A leucine near the end of a helix, followed by a short loop of mostly polar residues, marks the site examined here on the DUF1659 domain-containing protein from Aneurinibacillus. The binder is an antibody Fv. Every structure and outcome below is computed by a model, and none comes from a binding experiment.

The target sequence is: MSIVTAPESAQLVLVLQDGVDVKGNPRIKRRKLGPIRAAASSQEVYDTASAIASLQSLSFLRAEQVVQTQIEQG

The starting design is: VH: EVKLVESGGGLVQPGGSRKLSCAASGFTFSSYLMAWVRQAPGKGPEWVAFISLNNVLIYYADTVTGRFTISRENAKNTLYLEMSSLRSEDTAMYYCARKDNDPRIGEPYDYWGQGTSVTVSS VL: DVVMTQTPLSLPVSLGDQASISCRSSQSLLESDGDTQLHWYLQKPGQSPKLLIYKVSNRFSGVPDRFSGSGSGTDFTLKISRVEAEDLGVYFCSQSDLYTATFGGGTKLEIK

Predicted complex (target, then binder):
């Protein structure tokens, strides 16, 4: 018996700055985008996130990729 | 000059298939998010599908999910829409559209092609 | 989804008249950053839509200053101060998010 991993869904999250708090620290807003191609490289994901972030006025801090992997016995 | 030229439309029977193409010129195609938008006769436009720079992020309208496939070939400056299982309600003018990437302008589709007509008739 | 409703459906005018077109959204379009992604397009007969106004009130490149947009929240207006023959066609309002858009049903500007 072998362990089988199934193709996962991956979510792209934009991490944006929505102003500053009373102490002057960046106030963080996370915008969850839909599923992305799981095999996409980090450069491809970043380029896509950067292009989408440019469509709105909040400052783009970083992209995050959230991956779910299904692990089952085959 | 920004230019988008669609092709591949025509008359097709219900259940049939079509592949539309959109040739882009006058801008750096690989740097722009792209979409297909359709317009039935006498109606407002309806967004159909969205594709990011490198096929990383792809979205479909519920009305076409599972039947249409958006893709692009950046080396050929071409956007595609593969349509299958076509229905009469898919009858429309199909436009490719560029999403503006200037931070000052924001999220509108700034340039649209001339469109290619798809008619699904039994 | 956001529903965009335009009034009137048809707006007959004489050349030189002022024209006013209304657009309403089913929910507020004001975003937390203060932006409002409400846009206007003109579709002349036999042509594809062309962007006129972005973010409520900003004229796109090449758009004459007789076009102006206003509004906030759920209620928006496009005004044409002196209608010219080249302004005839169907006007659409639109809201957008990062990758989709929805459009109104259109307002046809035509000669009386």
């Amino acid at each position: 018996m072998s362990i089988v991993t199934a193709p996962e869904s991956a979510q792209l999250v934009l991490v944006l700055q929505d102003g500053v708090d009373v102490k002057g620290n960046p106030r963080i807003k996370r915008r969850k985008l839909g599923p992305i191609r799981a095999a996409a490289s980090s450069q491809e994901v970043y380029d896509t996130a950067s292009a989408i972030a440019s469509l709105q006025s909040l400052s783009f801090l970083r992209a995050e990729q959230v991956v779910q992997t299904q692990i089952e016995q085959g | 000059e920004v230019k988008l030229v669609e092709s591949g439309g025509g008359l097709v029977q219900p259940g049939g298939s079509r592949k539309l193409s959109c040739a882009a010129s006058g801008f750096t195609f690989s740097s722009y998010l792209m979409a297909w938008v359709r317009q039935a006769p006498g109606k407002g436009p309806e967004w159909v599908a969205f594709i990011s720079l490198n096929n990383v992020l792809i979205y479909y309208a519920d009305t076409v999910t599972g039947r249409f496939t958006i893709s692009r070939e950046n080396a050929k400056n071409t956007l595609y829409l593969e349509m299958s299982s076509l229905r009469s309600e898919d009858t429309a003018m199909y436009y490719c559209a560029r999403k503006d990437n200037d931070p000052r302008i924001g999220e509108p589709y700034d340039y649209w092609g001339q469109g290619t007509s798809v008619t699904v008739s039994s | 989804d956001v529903v965009m409703t335009q009034t009137p459906l048809s707006l007959p005018v004489s050349l030189g008249d002022q024209a006013s077109i209304s657009c309403r959204s089913s929910q507020s379009l004001l975003e937390s950053d203060g932006d409002t992604q409400l846009h206007w397009y003109l579709q002349k007969p036999g042509q594809s839509p062309k962007l006129l106004i972005y973010k409520v009130s900003n004229r796109f490149s090449g758009v004459p200053d007789r076009f102006s947009g206003s509004g906030s929240g759920t209620d928006f207006t496009l005004k044409i101060s002196r209608v010219e023959a080249e302004d005839l066609g169907v006007y659409f309002c639109s809201q957008s998010d990062l990758y989709t858009a929805t459009f109104g049903g259109g307002t046809k500007l035509e000669i009386k």

Antibody residues are marked HC (heavy chain) or LC (light chain), and unmarked residues belong to the target. Numbering runs sequentially along each chain, without an antibody scheme. Each variant is built on and compared with the reference, the best design so far.

The first variant carries HC N55G in CDR-H2, where the asparagine has no assignable contacts because the starting design cannot be placed reliably. The predicted effect is positive, and this becomes the reference. HC Gly55 only grazes Arg37, so direct contacts do not explain the gain.

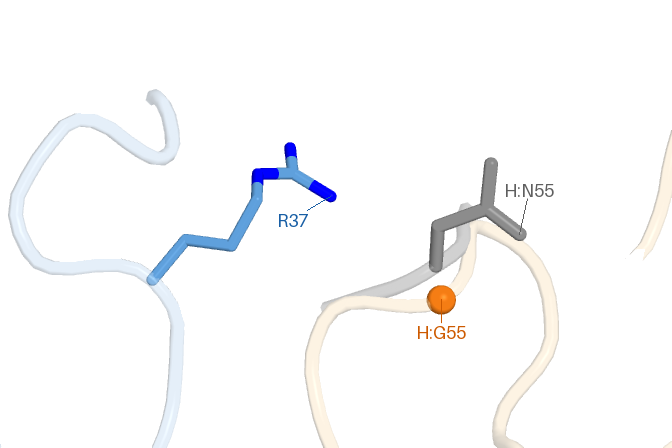
HC N55G beside Arg37, with the old side chain in gray, the new residue in orange and the target in blue. The close-ups each come from a single predicted structure, whose polar contacts are dashed; a bond that most other predictions lack is treated as absent in the text.

HC D102T changes a CDR-H3 aspartate that has no stable partner on the target. The modelled interface deteriorates. The threonine finds no partner either, but HC Phe50 leaves Ile52 and HC Ser52 loses its hydrogen bond to Thr48, suggesting an indirect effect through loop shape.

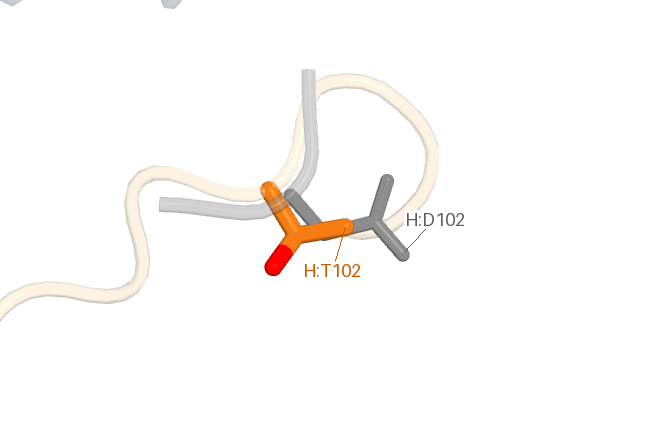
HC D102T, with no target residue near enough to draw.

Next, HC L33I is paired with LC Q37G. The CDR-H1 leucine rests against Ala51, Ile52 and Leu55, while the glutamine just brushes Leu55. This variant is far inferior by the score and has no reliable pose. Isoleucine branches closer to the backbone and may fit the helix poorly, though either mutation could be responsible.

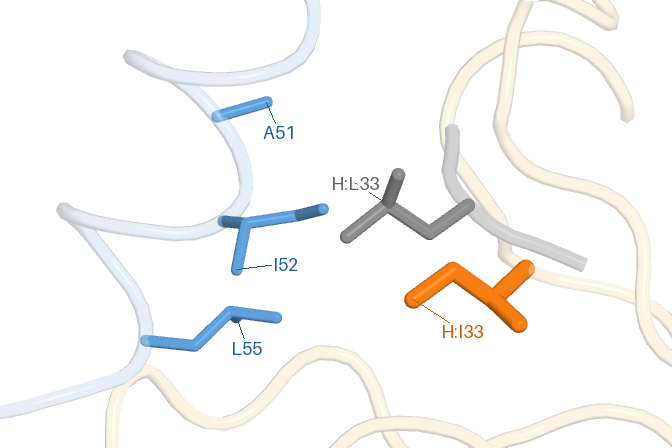
HC L33I with Ala51, Ile52 and Leu55.

HC L57E and HC P103W replace a leucine lying against Leu33, Gly34 and Ile36 and a proline skimming Ser54. The predicted effect is strongly negative, leaving the binding mode uncertain. Burying a carboxylate among hydrophobic residues is one plausible cost, and accommodating tryptophan is another.

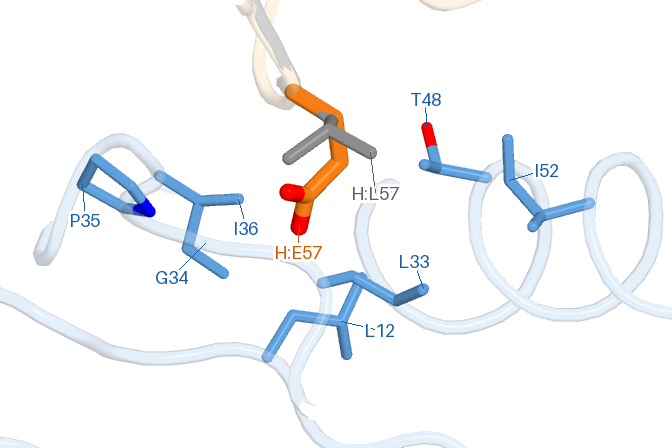
HC L57E laid onto the reference pose, near Leu12, Leu33, Gly34 and Ile36.

HC F50Y adds a hydroxyl to a ring that contacts Ile52. The variant is expected to be a much weaker binder, and no convincing complex emerges. The hydroxyl probably lacks either room or a hydrogen-bond partner.

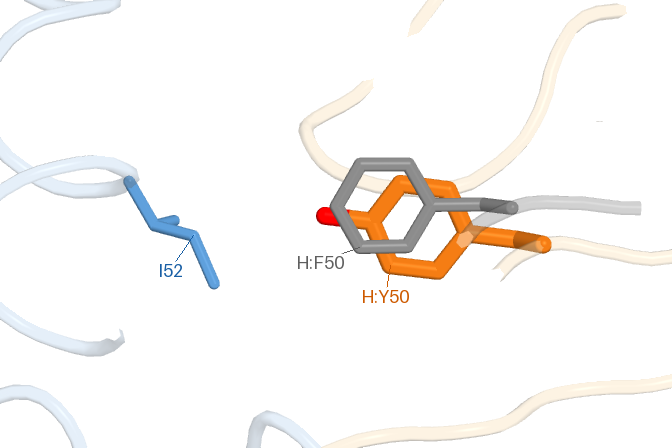
HC F50Y next to Ile52.

HC L53R, at a leucine touching Asp47 and Ala51, comes with LC D35T, at an aspartate hydrogen-bonded to Ser57. The modelled interface deteriorates sharply, with no dependable placement. Arginine might seem suited to Asp47, but lost leucine packing or a lost bond to Ser57 could outweigh any attraction.

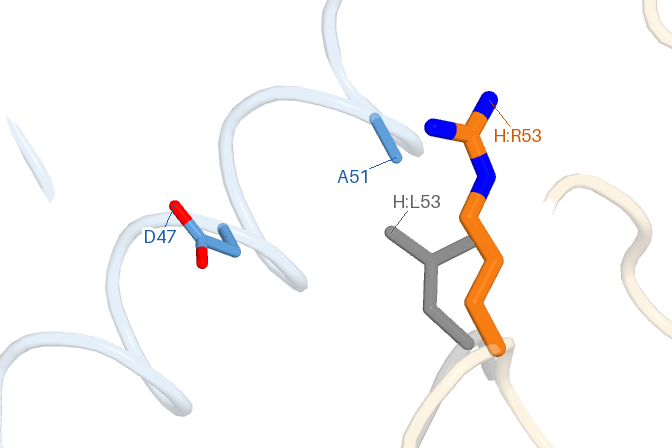
HC L53R with Asp47 and Ala51.

HC S52Y enlarges a serine that sits against Thr48 and hydrogen-bonds to it. By the score, the result is far inferior. The model cannot settle on a pose, probably because an aromatic ring does not fit so close to the helix.

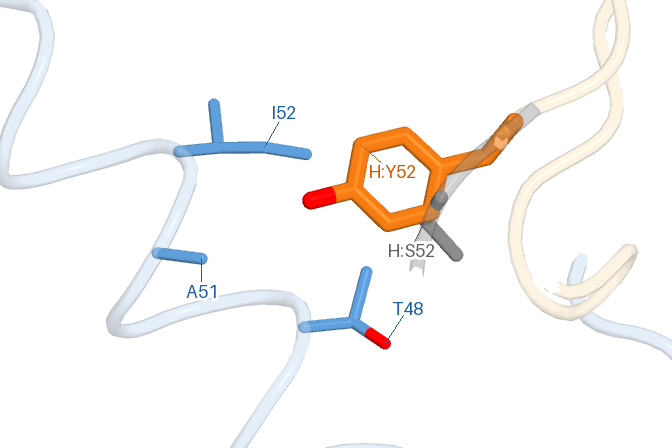
HC S52Y with Thr48, Ala51 and Ile52.

HC N54G and LC D35K alter an asparagine that contacts Glu44 and makes a backbone hydrogen bond to Arg37, along with the aspartate bonded to Ser57. The predicted effect is negative. Glycine keeps the backbone bond but gives up Glu44, lysine hardly reaches Ser57, and HC Ser52 loses its bond to Thr48. Any of these losses may contribute.

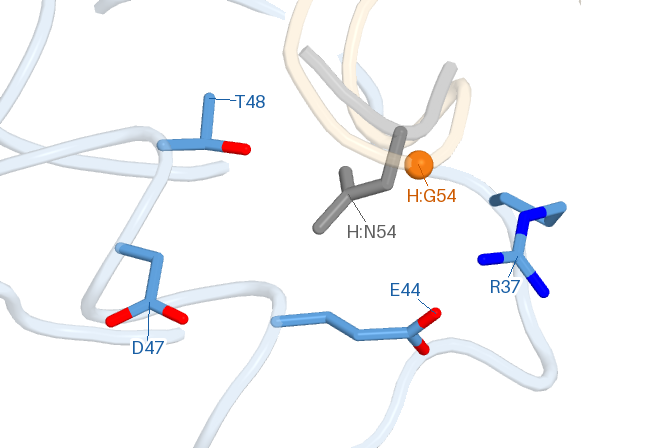
HC N54G with Arg37, Glu44, Asp47 and Thr48.

HC N54S changes the same asparagine, now alongside LC D33E, at an aspartate that hydrogen-bonds to Ser57 and leans on Leu58. The score is essentially unchanged, so the reference stays. Serine preserves the Arg37 and Glu44 contacts, whereas glutamate leaves Ser57 and approaches the like-charged Asp18. HC Ser52 also releases Thr48, but new packing of HC Leu57 against Leu12 and LC Asp35 against Ser57 may compensate.

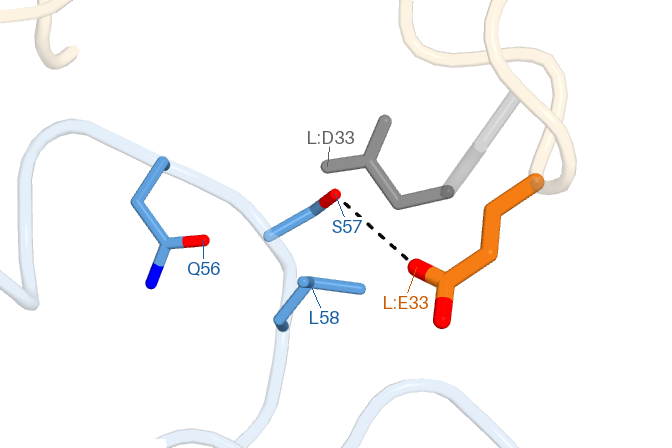
LC D33E with Gln56, Ser57 and Leu58.

LC L98D replaces a CDR-L3 leucine nestled against Arg31, Ile52 and Gln56. Much weaker binding is predicted, and the complex is no longer well defined. Despite the nearby arginine, this spot apparently needs nonpolar surface more than a negative charge.

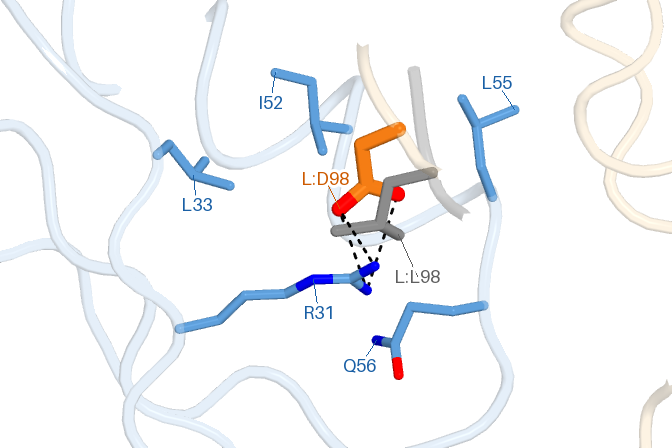
LC L98D among Arg31, Ile52, Leu55 and Gln56.

In CDR-H3, HC D100H and HC P103S change residues in glancing contact with Leu55 and Ser54, respectively. The modelled interface improves, and both mutations enter the reference. Histidine still only brushes Leu55, but HC Ser103 forms a backbone-to-backbone hydrogen bond with Ser54. Replacing proline frees an amide NH and relaxes the loop, which may help, although neither mutation is tested alone.

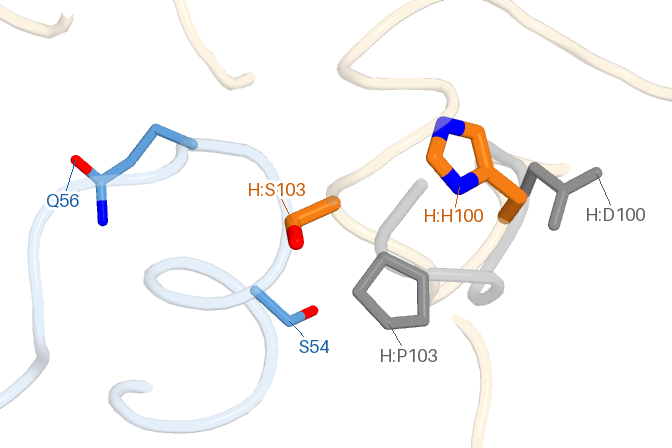
HC P103S and HC D100H with Ser54 and Gln56.

HC V56H is combined with HC S103K, which replaces that new serine. The valine is surrounded by Ile36, Ala40, Glu44, Val45 and Thr48, and its backbone pairs with that of Arg37. The predicted effect is strongly negative, with no trustworthy pose. Histidine may be too large and polar for this pocket, but lysine could also be at fault.

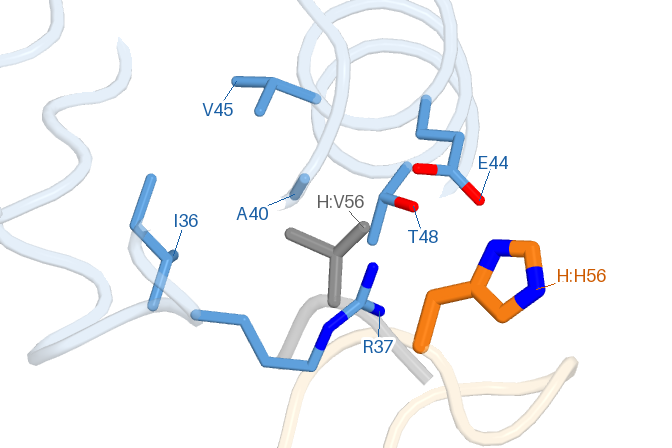
HC V56H among Ile36, Arg37, Ala40, Glu44, Val45 and Thr48.

LC D35R, on its own, reverses the charge of the aspartate bonded to Ser57. The variant is inferior by the score. Arginine bonds to the Leu55 backbone and lies along Gln56 and Ser57, yet the original bond disappears, as does that from LC Asp33 to the Ser57 backbone. The new contacts seem a poor trade.

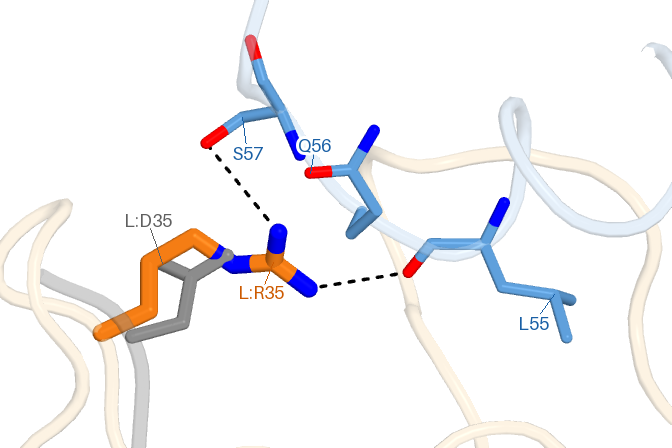
LC D35R with Leu55, Gln56 and Ser57.

HC N101Q lengthens a residue that scarcely meets Ser54, and HC E107K flips the charge of one resting on Leu55. This variant is expected to be a stronger binder and becomes the reference. Glutamine makes a backbone hydrogen bond to Ser54 and contacts Leu55, while lysine stays on Leu55 despite the positive Arg31 nearby. Better coverage of the helix end may explain the pair's gain.

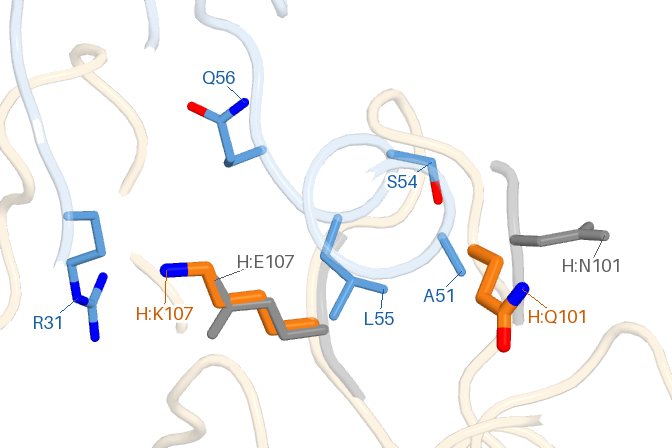
HC E107K and HC N101Q with Arg31, Ser54 and Leu55.

HC Q101N and HC K107G shorten both of those side chains on Leu55. The modelled interface deteriorates greatly, and the pose becomes unreliable. Earlier references accommodate the asparagine, so suspicion falls on glycine's missing side chain and added flexibility, though its effect is not isolated.

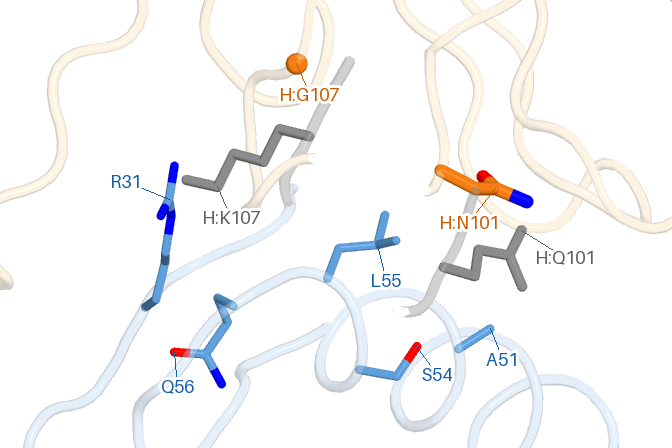
HC Q101N and HC K107G with Arg31, Ser54 and Leu55.

HC L57N and HC D102E change a leucine now contacting Leu12, Leu33, Ile36 and Thr48 and an aspartate grazing Ser54. The predicted effect is negative. Asparagine hydrogen-bonds to the backbones of Leu33 and Pro35, while glutamate stays peripheral. Those bonds may not repay the lost hydrophobic packing, or CDR-H3 may prefer its aspartate.

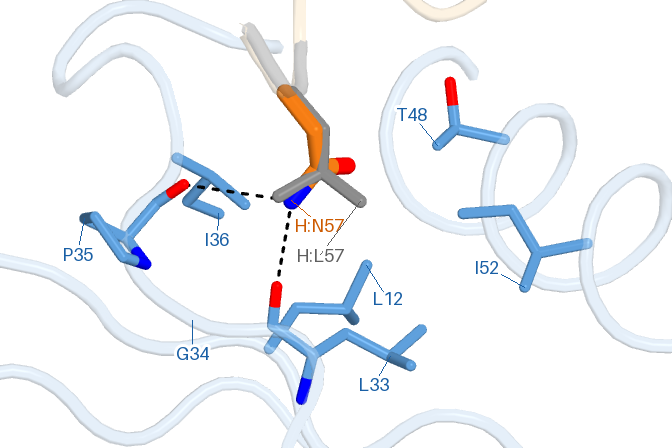
HC L57N with Leu12, Leu33, Pro35, Ile36 and Thr48.

HC G55Y adds a ring at the glycine beside Arg37, while HC Y59F removes the hydroxyl of a tyrosine bonded to the Leu33 and Gly34 backbones. The predicted effect is about neutral, and the reference is kept. Those bonds vanish, along with the bonds from HC Ser52 to Thr48 and HC Val56 to Arg37, and HC Tyr55 merely skims Arg37. The contacts do not explain this tolerance, but glycine does not appear essential here.

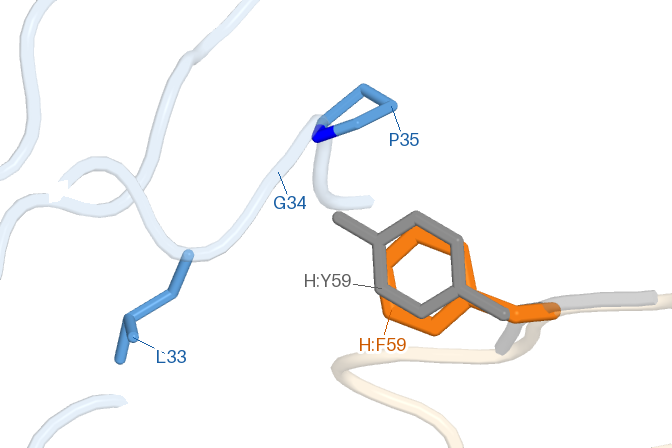
HC Y59F with Leu33, Gly34 and Pro35.

The best design overall carries HC N55G, D100H, N101Q, P103S and E107K, with the light chain unchanged. It is far superior to the start by the score, and its interface is predicted with confidence.

Its sequence is: VH: EVKLVESGGGLVQPGGSRKLSCAASGFTFSSYLMAWVRQAPGKGPEWVAFISLNGVLIYYADTVTGRFTISRENAKNTLYLEMSSLRSEDTAMYYCARKHQDSRIGKPYDYWGQGTSVTVSS VL: DVVMTQTPLSLPVSLGDQASISCRSSQSLLESDGDTQLHWYLQKPGQSPKLLIYKVSNRFSGVPDRFSGSGSGTDFTLKISRVEAEDLGVYFCSQSDLYTATFGGGTKLEIK

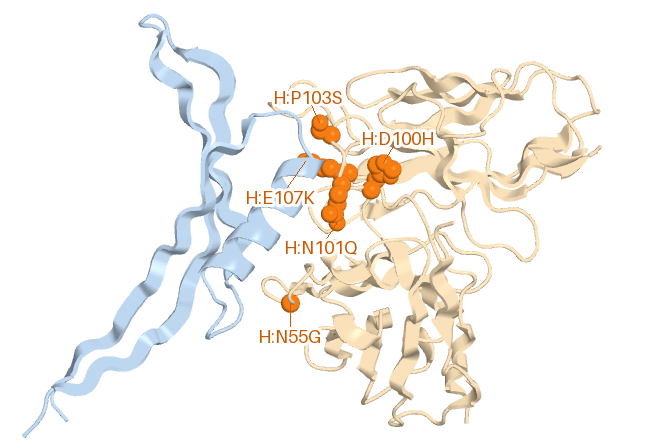
The final complex, with the target in pale blue, the binder in pale orange and the mutated side chains as orange spheres.

Against this target, the predictions favor a closely fitted hydrophobic core. HC Leu33 and LC Leu98 cover Ile52 and Leu55, HC Val56 sits among Ile36, Val45 and Thr48, and HC Leu57 reaches Leu12 and Leu33. Nearby, HC Ser52 does better small and HC Phe50 without a hydroxyl.

Around that core, they favor backbone hydrogen bonds from CDR-H2 to Arg37 and from HC Gln101 and HC Ser103 to Ser54, with the long side chains of HC Lys99, HC Gln101 and HC Lys107 against Leu55. LC Asp33 and LC Asp35 suit Ser57, and LC Asp97 forms a salt bridge with Arg31. The changes to avoid, some inferred only from paired mutations, are charged or polar replacements in the core, extra bulk near Thr48, a positive residue in place of LC Asp35, and trimming the CDR-H3 side chains that cover Leu55.